Fitting a nanobody to ribosomal protein L7ae

The surface that this nanobody covers on the 50S ribosomal protein L7ae from Monoglobus is mostly helical, with lysines and arginines surrounding a nonpolar patch. All structures and binding outcomes described here are computed rather than measured.

The target sequence is MSDEKLLRFIGLAMKAGKLMLGDGRAVESIRAGKAKLVLISKDASDNTKKKYRNMCEYRNLKLLDIFSDRNEFGQCIGRDFAVVAAVEDDGFAKRIVELAERVDE

The starting nanobody is QVQLVESGGGLVQPGGSLRLSCAASGFTSGKNLDSWVRQAPGEGFEWVSSIDDDGERYDGDSAKGRFTTSRDDAKNTLYLQMSNLQPEDTGVYYCATILRTSSGRFSFSWGQGTQVTVSS

Numbering runs sequentially along each chain, with no antibody scheme. At the start, the binder's framework residues Phe45 and Trp47 cover target Ala16, Phe9 and Phe92. Acidic residues in its CDR2 loop pair with target Lys5 and Arg102, while CDR3 lies along the helix from Glu4 to Lys15. Each trial alters the current lead, and its replacements are kept only if predicted binding improves.

The I98V/S103G variant is built from the starting design, and is predicted to be the stronger binder. In CDR3, valine touches target Arg8 and Leu12 just as isoleucine does, despite being a carbon shorter. Position 103, in the same loop, has no lasting contact as serine or glycine. The contacts do not explain the gain. Both replacements enter the current lead.

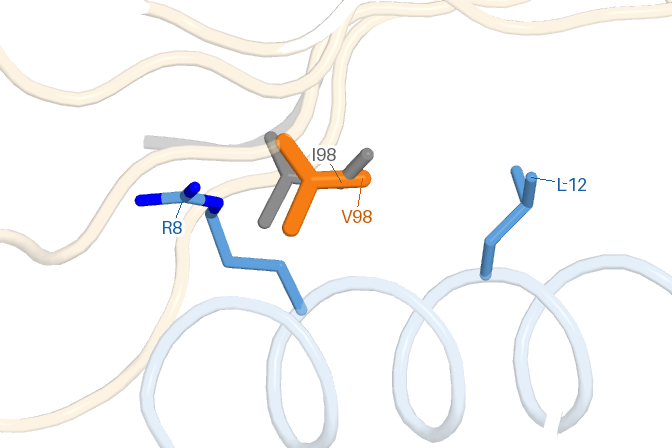
I98V beside target Arg8 and Leu12, with the old side chain in gray, the new one in orange and target residues in blue. In every panel, a dashed line is a polar contact in that particular model; the text follows the consensus of the predictions, so the two can differ.

Consider D59Y with F106W. The pair helps predicted binding. Position 59 in CDR2 stays off the target. In CDR3, Phe106 lies against target Leu7, Arg8 and Cys76, with a backbone hydrogen bond to Gln75. Tryptophan keeps all this and also rests against Gln75. Its broader ring may fill the site better, though the trial cannot separate the two replacements. Both are carried forward.

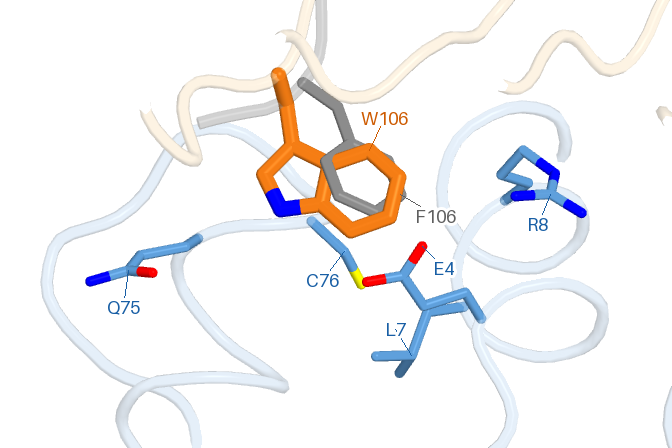
F106W among target Leu7, Arg8, Gln75 and Cys76.

With Y58S and F108H, computed affinity is higher than that of the current lead. Serine in CDR2 preserves the tyrosine's contact and hydrogen bond with target Arg95. Histidine in CDR3 lies against target Gly11 and Lys15, as phenylalanine does, and its polar ring adds a hydrogen bond to the Arg8 backbone. Either replacement could be responsible, and both join the lead.

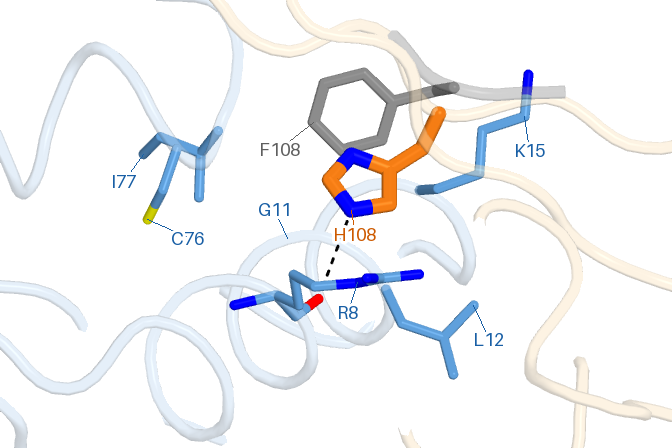
F108H near target Arg8, Gly11, Leu12 and Lys15.

For D52E with G103A, the predicted strength of binding holds about steady. The longer acid in CDR2 still touches target Lys5 but loses the salt bridge. Binder Glu56 now pairs with Lys5 and Arg95, perhaps compensating. Alanine at 103, like glycine, only grazes target Gln75. The lead is unchanged.

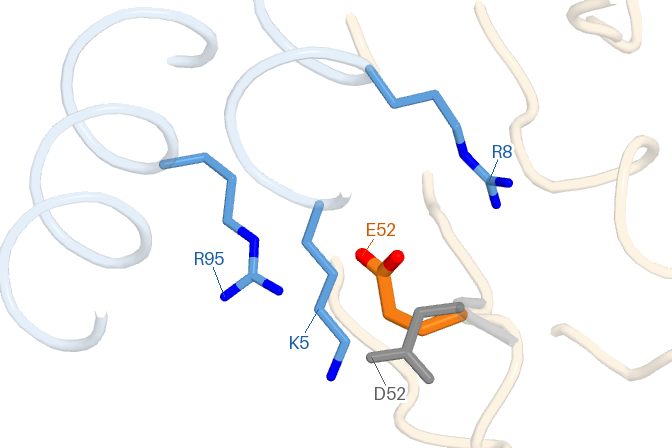
D52E with target Lys5, Arg8 and Arg95.

The S35A/R105K variant is modelled as neither stronger nor weaker than the lead. In CDR3, Arg105 reaches a target loop, touching Gly78 and Arg79, hydrogen bonding to the Gly78 backbone and pairing with Asp80. Lysine keeps the charge but none of these contacts. In CDR1, Ala35 sits closer against target Leu12 than serine does, and binder Leu33 settles onto Arg8, Phe9 and Leu12, which may offset the loss.

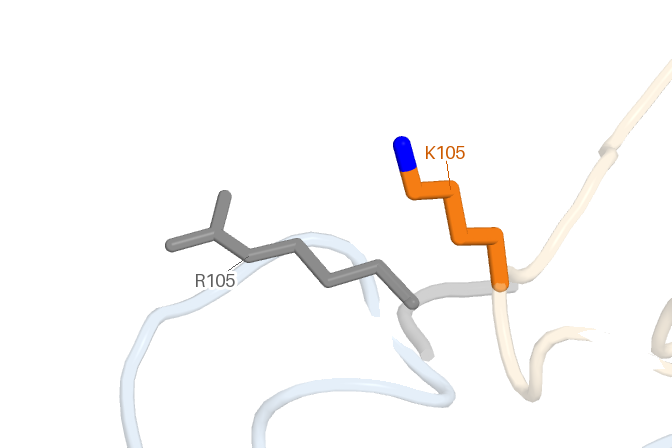
R105K, with the old binder laid onto the new pose and no target residue near enough to draw.

Take S35P with S58D. This combination hurts predicted binding severely. Asp58 trades serine's hydrogen bond for salt bridges with target Arg95 and Arg102, and Pro35 moves against Leu12. However, binder Val37 loses Leu12 and binder Asp53 loses Arg8. Proline has no backbone amide hydrogen and may distort the strand leaving CDR1, although the aspartate cannot be cleared of blame. Both are discarded.

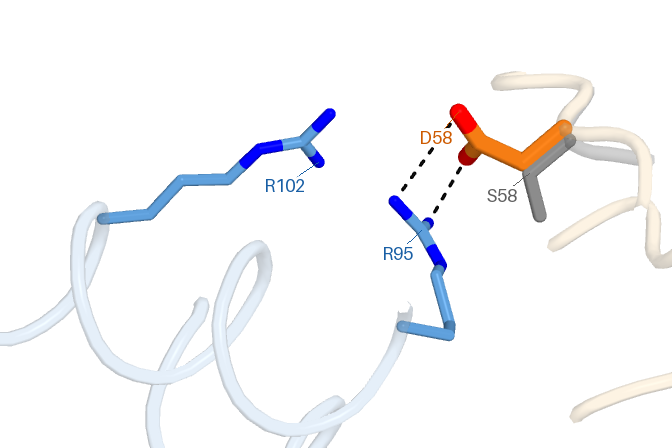
S58D with target Arg95 and Arg102.

With D34G and D52I, expected affinity is lower. Glycine in CDR1 gives up the salt bridge to target Arg8, and isoleucine touches Lys5 without balancing its charge. Binder Trp106 also loses its backbone bond to Gln75. Removing two acids from a basic surface is a plausible cost, as is a looser backbone at the glycine. Neither replacement is kept.

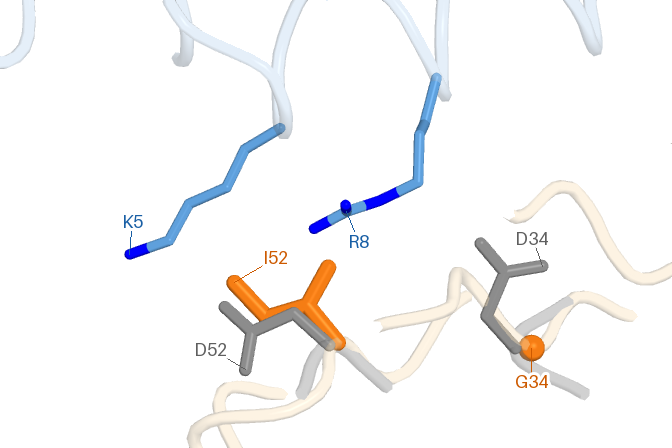
D52I and D34G with target Lys5 and Arg8.

For S107E with H108F, predicted binding persists at about the same strength. Position 107 in CDR3 makes no stable contact in either form. The restored Phe108 loses the hydrogen bond to the target Arg8 backbone but lies against Arg8 and Leu12 as well as Gly11 and Lys15. Either ring appears to suit this site, so histidine alone may not explain the earlier gain.

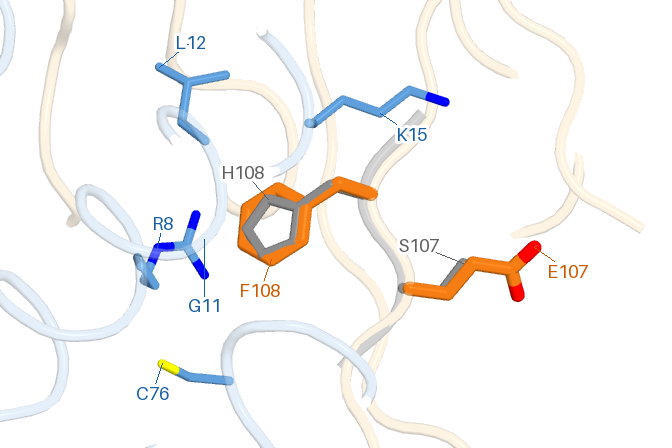
H108F and S107E near target Arg8, Gly11, Leu12 and Lys15.

The D52E/D53G variant is predicted to bind about as well as the lead. Glu52 shifts its salt bridge from target Lys5 to Arg95, and glycine removes the link from CDR2 position 53 to Arg8. Binder Glu56 again picks up Lys5 and Arg95. The acids of this loop seem able to exchange partners.

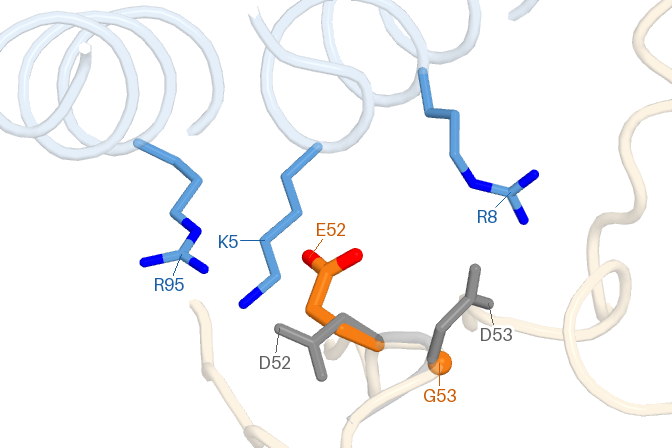
D52E and D53G with target Lys5, Arg8 and Arg95.

Now consider E56S with S109T. They make little difference to computed binding. Serine, short and uncharged, loses the glutamate's salt bridge to target Arg102, while CDR3 position 109 only brushes Lys15 with either side chain. The Arg102 pairing appears dispensable, perhaps because exposed charges are already well served by water.

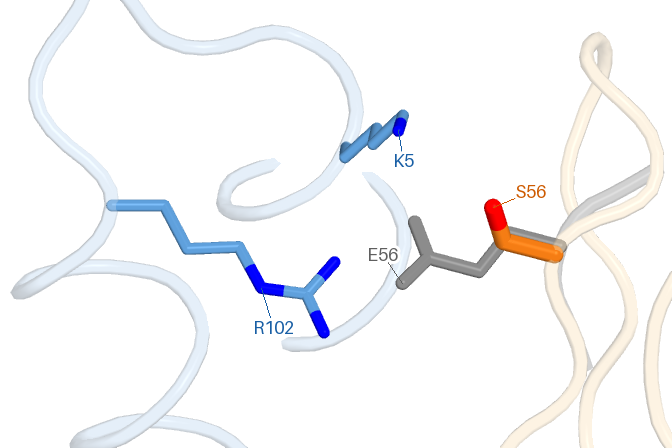
E56S with target Lys5 and Arg102.

With D53A and G104R, modelled affinity is about the same. Alanine drops the salt bridge to target Arg8, and in CDR3 the long arginine lies against Gln75, which glycine scarcely reaches. The effects may cancel, or both may be small.

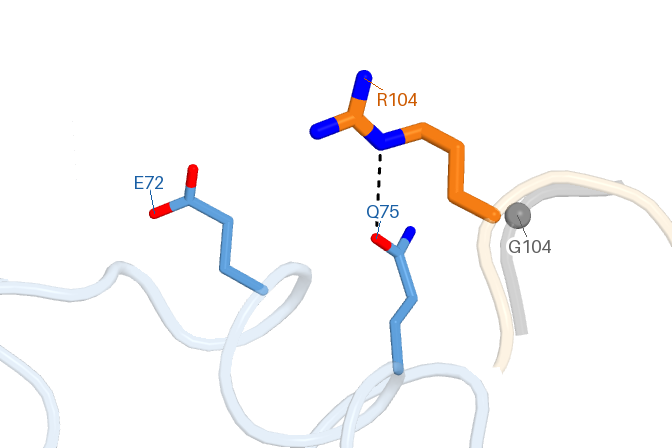
G104R near target Glu72 and Gln75.

For D53Y with V98T, the expected strength of binding holds. Tyrosine exchanges the Arg8 salt bridge for contact with target Glu4 and Lys5. Threonine, shaped much like valine but polar, still touches Arg8. Position 53 apparently need not be acidic.

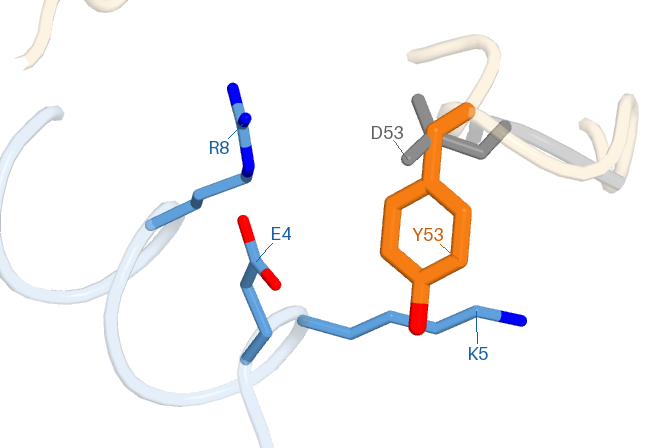
D53Y with target Glu4, Lys5 and Arg8.

The V98F/S109D variant is predicted to be neither the stronger nor the weaker binder. Phenylalanine meets target Arg8 as valine does, so its extra bulk finds no new partner. Asp109 remains at the fringe of Lys15 and forms no salt bridge, showing that a nearby opposite charge does not guarantee one.

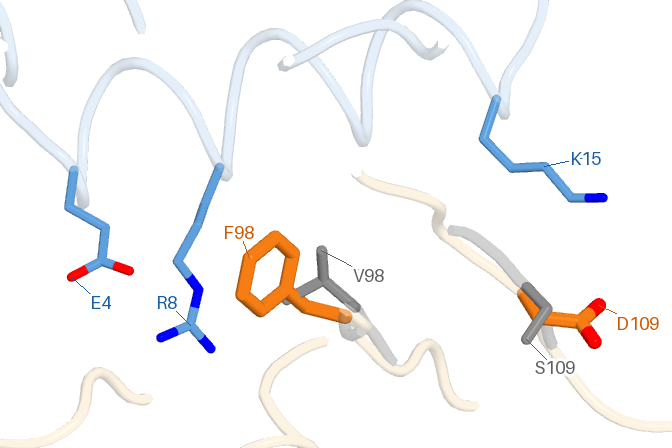
V98F and S109D with target Glu4, Arg8 and Lys15.

Take D53E with W106Y. They leave predicted binding essentially unchanged. Glu53 leaves target Arg8 and rests against Lys5. Tyr106 keeps Leu7, Arg8, Cys76 and the backbone bond to Gln75. It lies less fully against Gln75 than tryptophan does, but its hydroxyl bonds to Glu4. A different aromatic ring seems able to serve here.

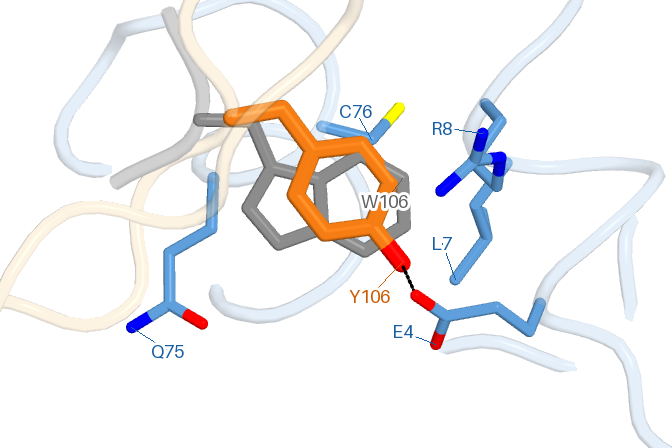
W106Y among target Glu4, Leu7, Arg8, Gln75 and Cys76.

With D34E and R105Q, computed affinity stays close to that of the lead. Glu34 fails to hold target Arg8, and Gln105 lets go of the loop from Gly78 to Asp80. As in the variant carrying R105K, binder Leu33 moves onto Arg8, Phe9 and Leu12, so nonpolar contact may again make up for lost polar bonds.

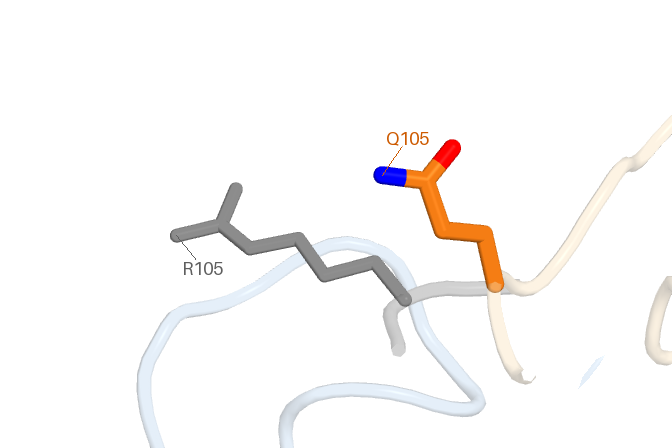
R105Q, with the old binder laid onto the new pose and no target residue within drawing range.

For N32T with D34T, predicted binding keeps roughly its strength. These CDR1 replacements lose a backbone hydrogen bond and a salt bridge to target Arg8, and Leu33 again moves in. Binder Asp52 also loses its salt bridge to Lys5. The two bridges missing from D34G/D52I are therefore missing here too, so their loss alone is unlikely to explain that variant's decline.

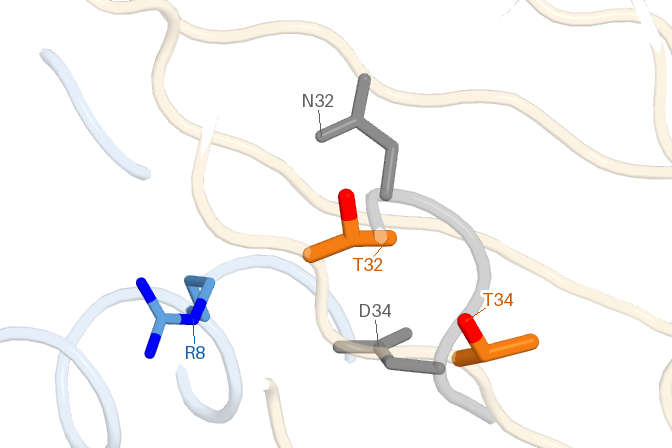
N32T and D34T beside target Arg8.

The S35Y/W106S variant is modelled as the weaker binder. Tyr35 reaches target Phe9 and Leu12. Ser106 retains Cys76 and the backbone bond to Gln75 but no longer covers Leu7 or Arg8. Losing the ring probably leaves this site underfilled, though a bulky tyrosine at 35 may also crowd the interface. Neither replacement is kept.

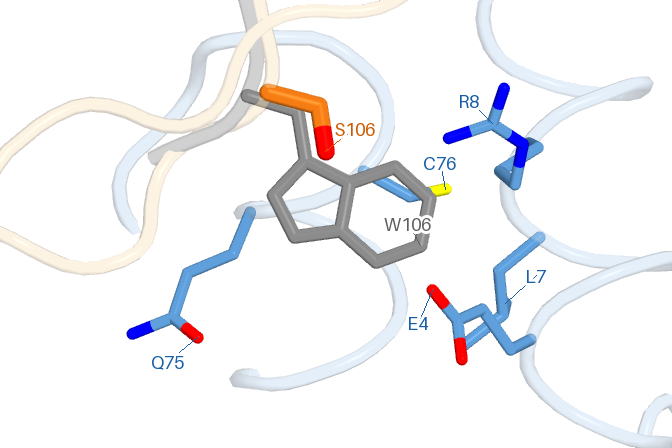
W106S among target Glu4, Leu7, Arg8, Gln75 and Cys76.

The best design overall carries Y58S, D59Y, I98V, S103G, F106W and F108H. It is predicted to bind far better than the starting nanobody, and its interface is modelled with confidence.

Its sequence is QVQLVESGGGLVQPGGSLRLSCAASGFTSGKNLDSWVRQAPGEGFEWVSSIDDDGERSYGDSAKGRFTTSRDDAKNTLYLQMSNLQPEDTGVYYCATVLRTSGGRWSHSWGQGTQVTVSS

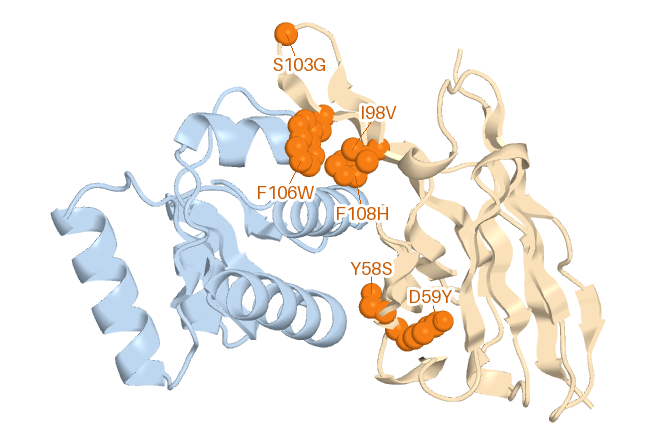
The final complex, with the target in pale blue, the binder in pale orange and side chains that differ from the start as orange spheres.

Against this target, the predictions favor aromatic rings along the helix from Leu7 to Lys15: tryptophan or tyrosine at binder position 106, over Leu7, Arg8 and Cys76, and histidine or phenylalanine at 108, over Gly11 and Lys15. Binder Val37, Phe45, Trp47 and Trp110 cover the rest of the nonpolar patch, though they are never replaced. Serine suits position 58 beside target Arg95, and position 98 accepts several uncharged side chains against Arg8.

The predictions also favor keeping acidic character in CDR1 and CDR2, facing target Lys5, Arg8 and Arg95, although the individual salt bridges from binder positions 34, 52, 53 and 56 appear expendable, as does that from Arg105. Position 35 is safest small, as serine or alanine. The combinations to avoid are proline at 35 with aspartate at 58, glycine at 34 with isoleucine at 52, and tyrosine at 35 with loss of the ring at 106.